# Substitutions at the interface of a designed nanobody

The target was the large polyvalent protein-associated domain-containing protein from bacteria.

Target sequence: MLTFEKVLEVFGDYLQQDPLYEVITTSHGYTLMAWEPRRNDWYKARYMETPEILMDSLLDTYANFMEDQITDNERDLTEQETDEIKRQCDLLRAKCMSK

Starting nanobody, numbered sequentially along the chain: EVQLVESGGGLVQPGRSLTLSCAASGFIIKSFAMGWYRQAPGKQRELVAAITLVTENYIDSVRGRFTISRDNAKNSIYLQMNSLRPEDTALYYCARPDWIYDRDSDAEYWGQGTQVTVSS

Predicted structure:
Amino acid sequence: MLTFEKVLEVFGDYLQQDPLYEVITTSHGYTLMAWEPRRNDWYKARYMETPEILMDSLLDTYANFMEDQITDNERDLTEQETDEIKRQCDLLRAKCMSK
Amino acid sequence: EVQLVESGGGLVQPGRSLTLSCAASGFIIKSFAMGWYRQAPGKQRELVAAITLVTENYIDSVRGRFTISRDNAKNSIYLQMNSLRPEDTALYYCARPDWIYDRDSDAEYWGQGTQVTVSS
């Protein structure tokens, strides 16, 4: 069974590196926060209803982070780069589902 | 200019299938989140399905019946709707949302919609 704690463990290293997203605990549980550098402020907060929603959300933010690191927002990904990002996301998903 | 053009709606009997298409122009969809939303008369627009580079997500009422897909060569997304029910009757919109779980219809760009009516 997937848990919030497992997801946060698997994505822990990524979350330390990505300045645009944080996962915080609130009175309602876990919340994913998105930062807008141009405004110097948070612009979105989303309640994470289930561990599956958190995992899928972090897979998406991770993929966007990897794309940004690879392309410096100056070009599109090649097909090989796209396939590699998908492969890394599959590995992260498999880690979440293990044990 | 960003444009999203939906097609494929129609009147169908319960239990039947439809495929909706959305052609995008003015941007390349490959790396963007894209989604299908629907609005029934007198109701708020709601997310139905979303697709990103690495995820596909559905609301509970359509999970297992609807499938979102992407064709990057045609710069298009699709919604395969199987086992249609009268409660699926709505105007269906293609959109580029800011966030993959954005249930508040806070997308940057919207199409004009295509009507799906499920009635015997």

All structures and outcomes described here were computed, and none was measured.

## 1. Ala33Ile

Ala33Ile, in CDR1, made predicted binding much stronger than that of the starting nanobody. Alanine had made no stable contact, whereas isoleucine rested against Asp60 on a target helix, probably filling space that a methyl group could not. In CDR3, Asp98 gained a salt bridge and a backbone hydrogen bond to target Arg46, and Trp99 exchanged target Leu32 and Ala34 for Met48. Binder Thr52 lost its hydrogen bond to Asp60. This candidate became the reference, the design on which further substitutions were made and judged.

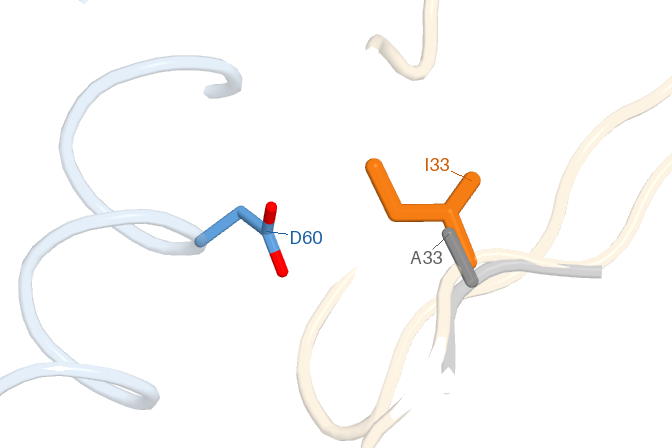
Ala33Ile beside target Asp60, with the old side chain in gray, the new one in orange and the target in blue. Dashes in these pictures mark polar contacts in a single prediction; the description keeps to bonds found in a majority of the models.

## 2. Asp98Trp/Arg103Val/Asp106Trp

Predicted affinity decreased sharply with Asp98Trp/Arg103Val/Asp106Trp, all in CDR3. In the reference, Asp98 formed salt bridges with Lys44 and Arg46 on a target strand, Asp106 paired with Lys44, and Arg103 grazed target Tyr47 and Glu49. The candidate could not be placed reliably, so its contacts were unknown. Removing acids from beside a basic strand was a plausible cause.

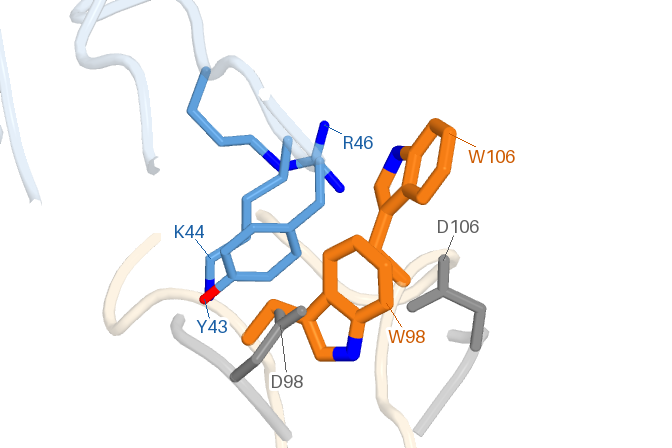
Asp98Trp and Asp106Trp with target Tyr43, Lys44 and Arg46.

## 3. Ile28Asn/Lys30Ile/Glu56Ile

Ile28Asn/Lys30Ile/Glu56Ile had higher predicted affinity and became the reference. In CDR1, Ile28 had only brushed target loop residue Asp76, while the asparagine amide hydrogen-bonded to it. Ile30 gave up the lysine's hydrogen bonds to target Thr82 and the Leu77 backbone, keeping marginal contact with Thr82. Binder position 56 made no lasting contact in either form, and binder Ile100 lost contact with target Asp56. The new hydrogen bond may have helped, but no substitution was tested alone.

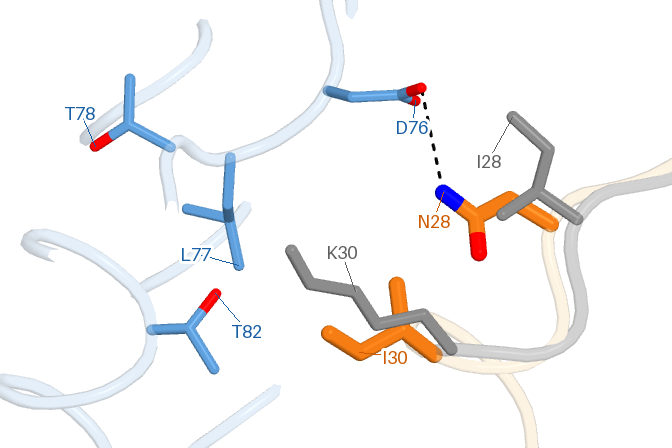
Lys30Ile and Ile28Asn with target Asp76, Leu77, Thr78 and Thr82.

## 4. Ser31Asp/Arg103Lys/Asp104Asn

With Ser31Asp/Arg103Lys/Asp104Asn, predicted binding was weaker. Ser31 had hydrogen-bonded to target Glu67, and aspartate instead brought a negative charge near both Glu67 and Asp76. Lys103 preserved a salt bridge to target Glu49, but neutral Asn104 lost the one to target Lys44. The hydrogen bond from binder Asn28 to Asp76 also disappeared. Repulsion in CDR1 and lost charge pairing in CDR3 could each have contributed.

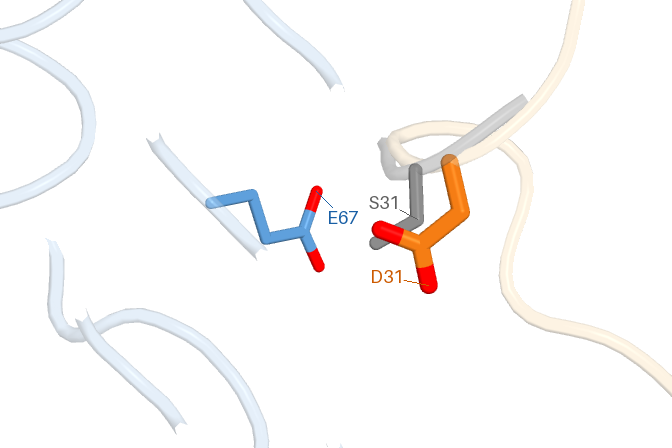
Ser31Asp beside target Glu67.

## 5. Met34Leu/Trp99Ser/Arg103Gly

Met34Leu/Trp99Ser/Arg103Gly gave much lower predicted affinity. Position 34 did not engage the target before or after. Trp99 had lain against target Arg46 and Met48 and hydrogen-bonded to Ser57, whereas serine reached only Arg46, to which it formed a hydrogen bond. Gly103 abolished the salt bridge to target Glu49, and binder Asp98 and Asp106 lost their bridges to target Arg46 and Lys44, respectively. This candidate alone could not apportion the loss.

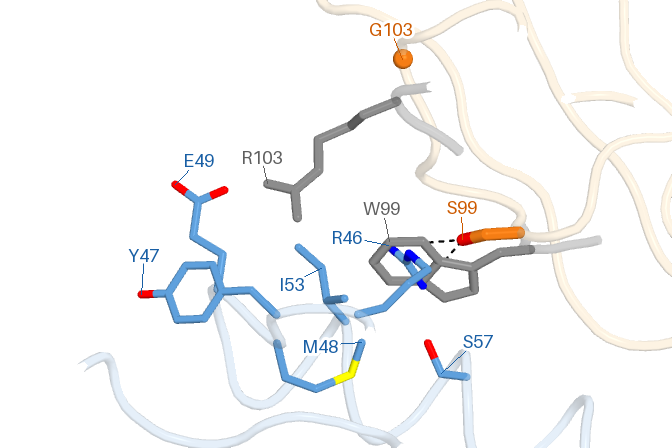
Trp99Ser and Arg103Gly with target Arg46, Met48, Glu49 and Ser57.

## 6. Trp99Ser

On its own, Trp99Ser made predicted binding much weaker. Serine still touched target Arg46 but reached neither Met48 nor Ser57. Binder Asp98 lost its backbone hydrogen bond to Arg46, and binder Asp104 its salt bridge to target Lys44. The broad indole ring therefore appeared both to cover the target and to support neighbouring CDR3 contacts. Its removal could have sufficed to explain the preceding result.

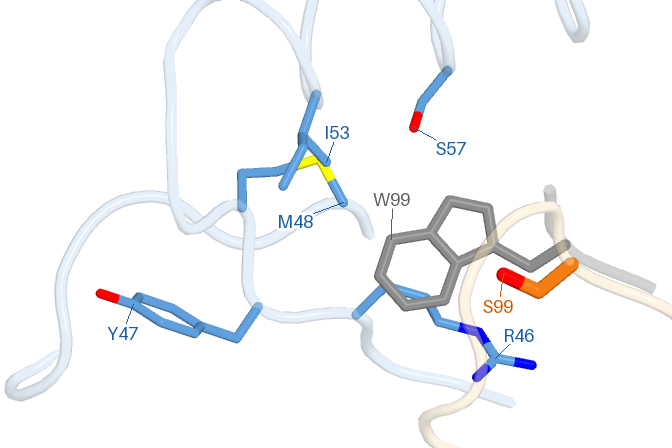
Trp99Ser with target Arg46, Tyr47, Met48, Ile53 and Ser57.

## 7. Thr55Val/Tyr101Phe/Asp106Tyr

Predicted affinity was essentially unchanged by Thr55Val/Tyr101Phe/Asp106Tyr, and the reference was retained. Val55 kept contact with target Asp56 but not Leu59. Phe101 still lay against target Ile53 and Asp56, without the tyrosine's hydrogen bond to Asp56, and Tyr106 lost the salt bridge to target Lys44. Binder Asp98 also lost bonds to that strand, while binder Thr52 regained its hydrogen bond to target Asp60. The Tyr101 hydroxyl and Asp106 charge seemed dispensable, although gains may have masked losses.

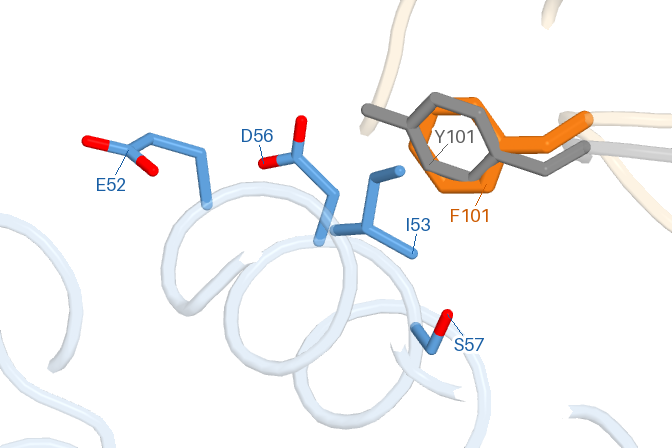
Tyr101Phe with target Glu52, Ile53, Asp56 and Ser57.

## 8. Ile33Asp

Ile33Asp caused a large decrease in predicted affinity. Isoleucine had rested against target Asp60, whereas aspartate found no stable partner, presumably because the carboxylates repelled each other. The nanobody shifted, bringing its Thr52, Val54 and Thr55 into new interactions with Asp60 while losing the hydrogen bonds of Ser31 to target Glu67 and of Asp98 to target Arg46.

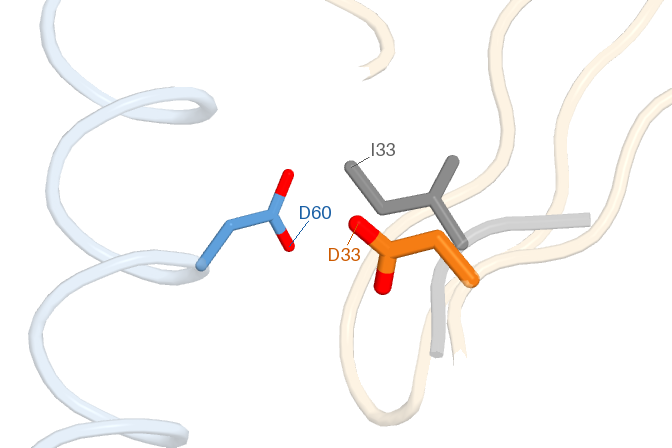
Ile33Asp beside target Asp60.

## 9. Ile30Phe

Predicted binding was weaker with Ile30Phe. The ring made fuller contact with target Thr82 than isoleucine had, but binder Leu53 lost its own contact with that residue. The larger side chain may have competed with CDR2 for the same patch of helix, so that a local gain cost more elsewhere.

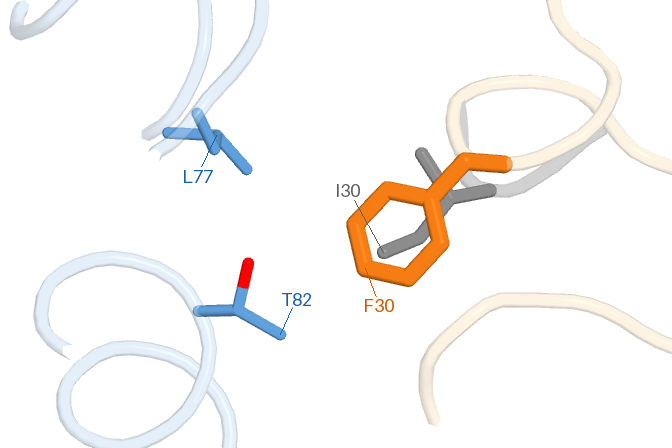
Ile30Phe with target Leu77 and Thr82.

## 10. Thr55Met/Asp98Trp/Trp99Val

For Thr55Met/Asp98Trp/Trp99Val, predicted affinity was far lower. In the reference, Thr55 touched target Asp56 and Leu59, Asp98 bonded to target Tyr43, Lys44 and Arg46, and Trp99 covered target Arg46 and Met48. No dependable arrangement of the new complex emerged. Losing the acid and the adjacent indole together probably undermined the hold on the strand, while the effect of methionine remained unresolved.

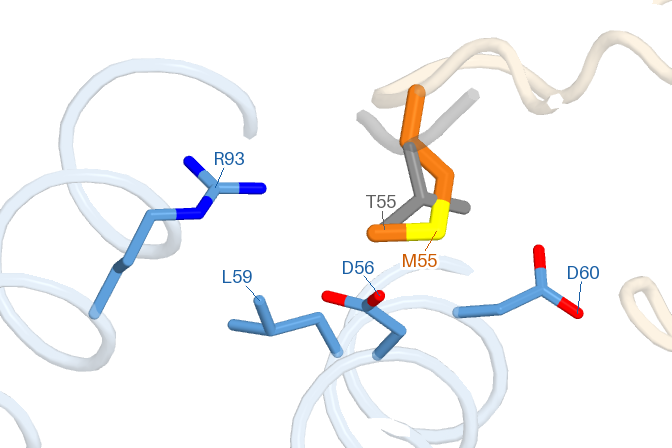
Thr55Met with target Asp56, Leu59, Asp60 and Arg93.

## 11. Trp99Tyr

Trp99Tyr lowered predicted affinity. Tyrosine preserved the contacts with target Arg46 and Met48 but not the hydrogen bond to Ser57, and binder Asp104 lost its salt bridge to target Lys44. The penalty was smaller than with serine, suggesting that another aromatic ring supplied part of the tryptophan's contribution without matching its shape or the placement of its hydrogen-bond donor.

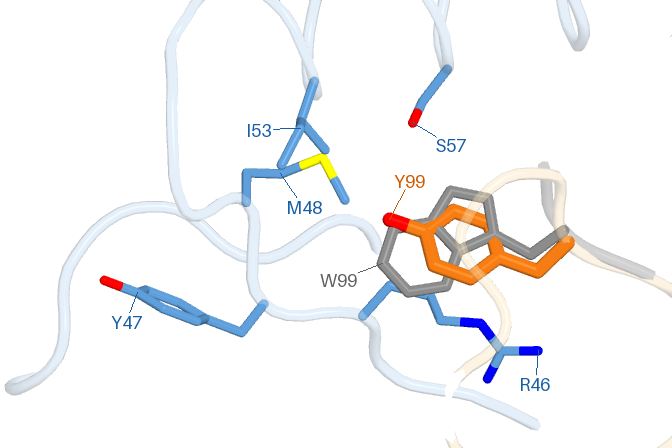
Trp99Tyr with target Arg46, Tyr47, Met48, Ile53 and Ser57.

## 12. Leu53Asp

Predicted binding became much weaker with Leu53Asp in CDR2. Leucine had nestled against Thr82, Ile85 and Lys86 on a target helix. The candidate adopted a different binding orientation, in which Asp53 formed a salt bridge and a backbone hydrogen bond with target Lys44. A short, charged side chain was probably a poor match for the nonpolar surface that leucine had covered.

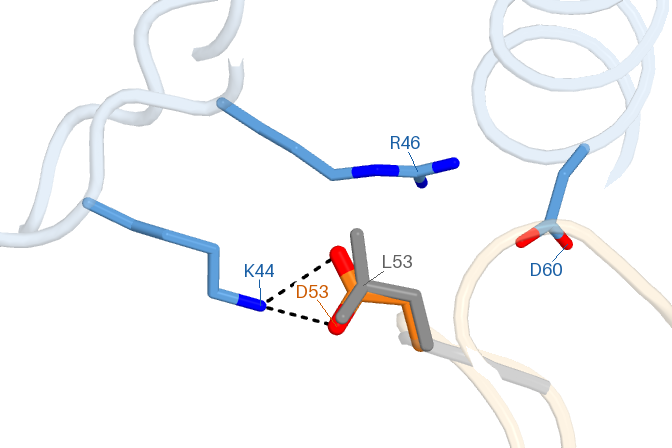
Leu53Asp with target Lys44, Arg46 and Asp60, the previous binder being superimposed on the new orientation.

## 13. Asp104Pro

Asp104Pro decreased predicted affinity substantially. The aspartate had paired with target Lys44, whereas proline made no persistent contact. Binder Asp102 took up salt bridges with target Lys44 and Arg46, but Asp106 lost its bridge to Lys44, Asp98 lost its bonds to Arg46, and binder Arg103 approached the like-charged Arg46. Proline restricts the backbone, so it may have reshaped CDR3 as well as removing a charge.

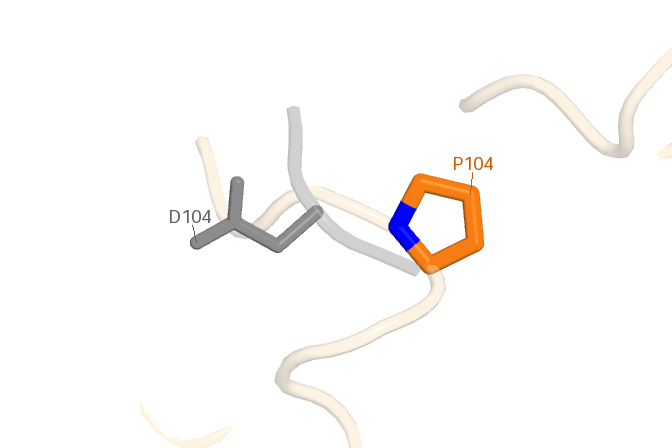
Asp104Pro with the previous binder superimposed on the new model and no target residue near enough to be drawn.

## 14. Ile30Ser/Ser31His/Leu53Gln

Much weaker predicted binding followed Ile30Ser/Ser31His/Leu53Gln. Ser30 lost the light contact with target Thr82. His31 only skimmed target Glu67 and Asp76, without the serine's hydrogen bond to Glu67. Gln53 replaced the leucine's close fit with glancing contacts to target Ala63, Glu67, Thr82 and Lys86. The result was consistent with a nonpolar preference at binder position 53, though every substituted site had loosened.

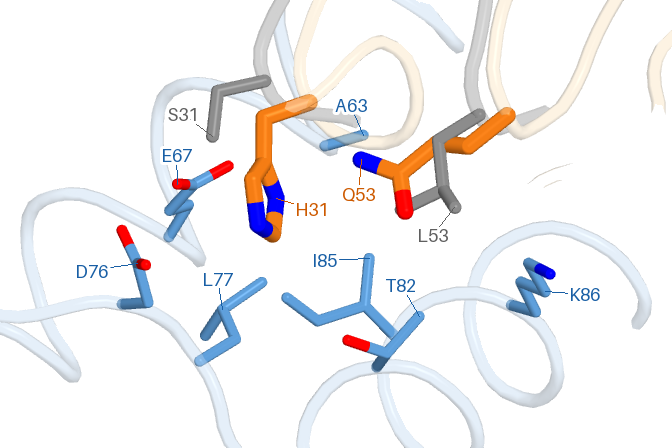
Leu53Gln and Ser31His with target Ala63, Glu67, Asp76, Thr82, Ile85 and Lys86.

## 15. Thr52Ser

Predicted affinity increased with Thr52Ser in CDR2, and this candidate became the reference. Threonine had simply touched target Asp60, whereas serine hydrogen-bonded to it, as did binder Thr55. Removing the methyl group may have let these hydroxyls approach the carboxylate more favourably. This apparently outweighed the loss of the Asn28 hydrogen bond to target Asp76 and of the contacts of Ile33 and Val54 with target Asp60 and Ala63, respectively.

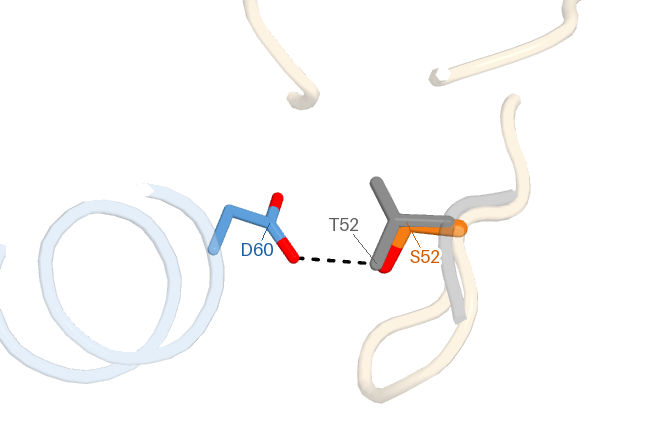
Thr52Ser beside target Asp60.

## 16. Ile30Met/Val54Ile/Tyr101His

Ile30Met/Val54Ile/Tyr101His had far lower predicted affinity. Met30 lost contact with target Thr82. Ile54 reproduced the valine's contacts with target Leu59, Lys86 and Cys89 and its backbone hydrogen bond to Arg93. His101 still touched target Ile53 and hydrogen-bonded to Asp56, but no longer lay against the latter. Binder Asp98 and Asp104 lost their bonds to target Arg46 and Lys44, respectively. These indirect losses may have mattered, but could not be traced to one substitution.

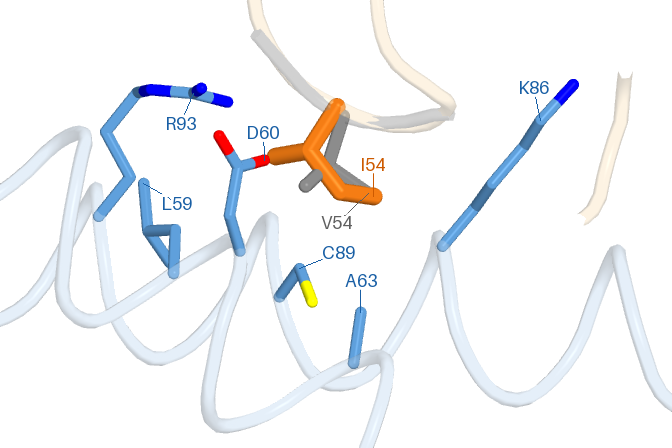
Val54Ile with target Leu59, Asp60, Ala63, Lys86, Cys89 and Arg93.

## 17. Tyr101Asn

With Tyr101Asn, predicted binding was much weaker. Asparagine kept contact with target Ile53 but left Asp56, instead touching target Arg46 and hydrogen-bonding to the Tyr47 backbone. Binder Asp98 switched from Arg46 to target Lys44, and binder Leu53 lost contact with target Ile85. Since phenylalanine had been tolerated in a combined candidate, loss of the large ring seemed a likelier cause than loss of the hydroxyl.

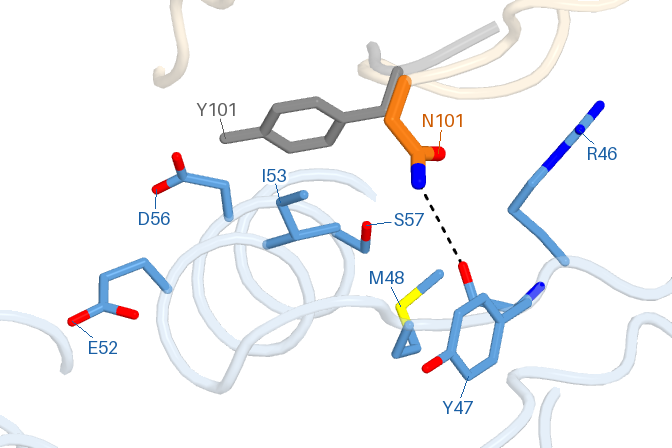
Tyr101Asn with target Arg46, Tyr47, Ile53 and Asp56.

## The resulting design and the preferences of the target

The best design was candidate 15, which carried Ile28Asn/Lys30Ile/Ala33Ile/Thr52Ser/Glu56Ile. Its predicted binding was much stronger than that of the starting nanobody, and its interface was modelled with confidence.

Final sequence: EVQLVESGGGLVQPGRSLTLSCAASGFNIISFIMGWYRQAPGKQRELVAAISLVTINYIDSVRGRFTISRDNAKNSIYLQMNSLRPEDTALYYCARPDWIYDRDSDAEYWGQGTQVTVSS

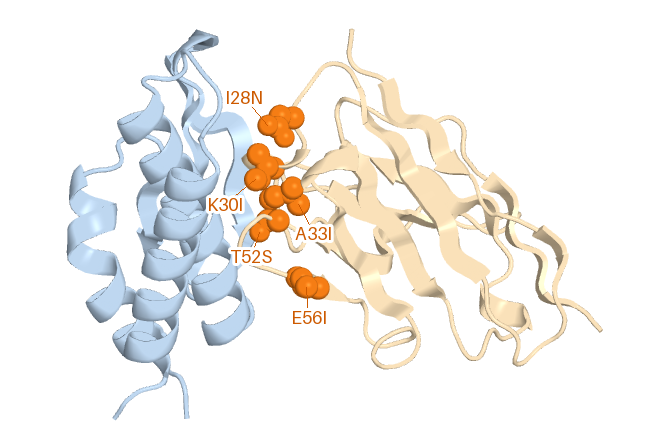
The whole final complex, with the target in pale blue, the binder in pale orange and the side chains that differ from the start as orange spheres.

In CDR3, the predictions favoured acidic residues, particularly Asp98 and Asp104, facing target Lys44 and Arg46, while Asp106 appeared more replaceable. They preferred tryptophan at position 99, covering target Arg46 and Met48 and bonding to Ser57, and a large aromatic ring at 101 against target Ile53 and Asp56.

Along the target helices, they favoured isoleucine at binder position 33, although its direct contact did not persist, and small hydroxyl side chains at 31 and 52, facing target Glu67 and Asp60. Binder Thr55 also bonded to Asp60, while Leu53 and Val54 supplied nonpolar contact with the target surface from Thr82 to Cys89. The predictions disfavoured acids at binder positions 33 and 53 and probably 31, phenylalanine at 30, small side chains at 99 and 101, and proline at 104.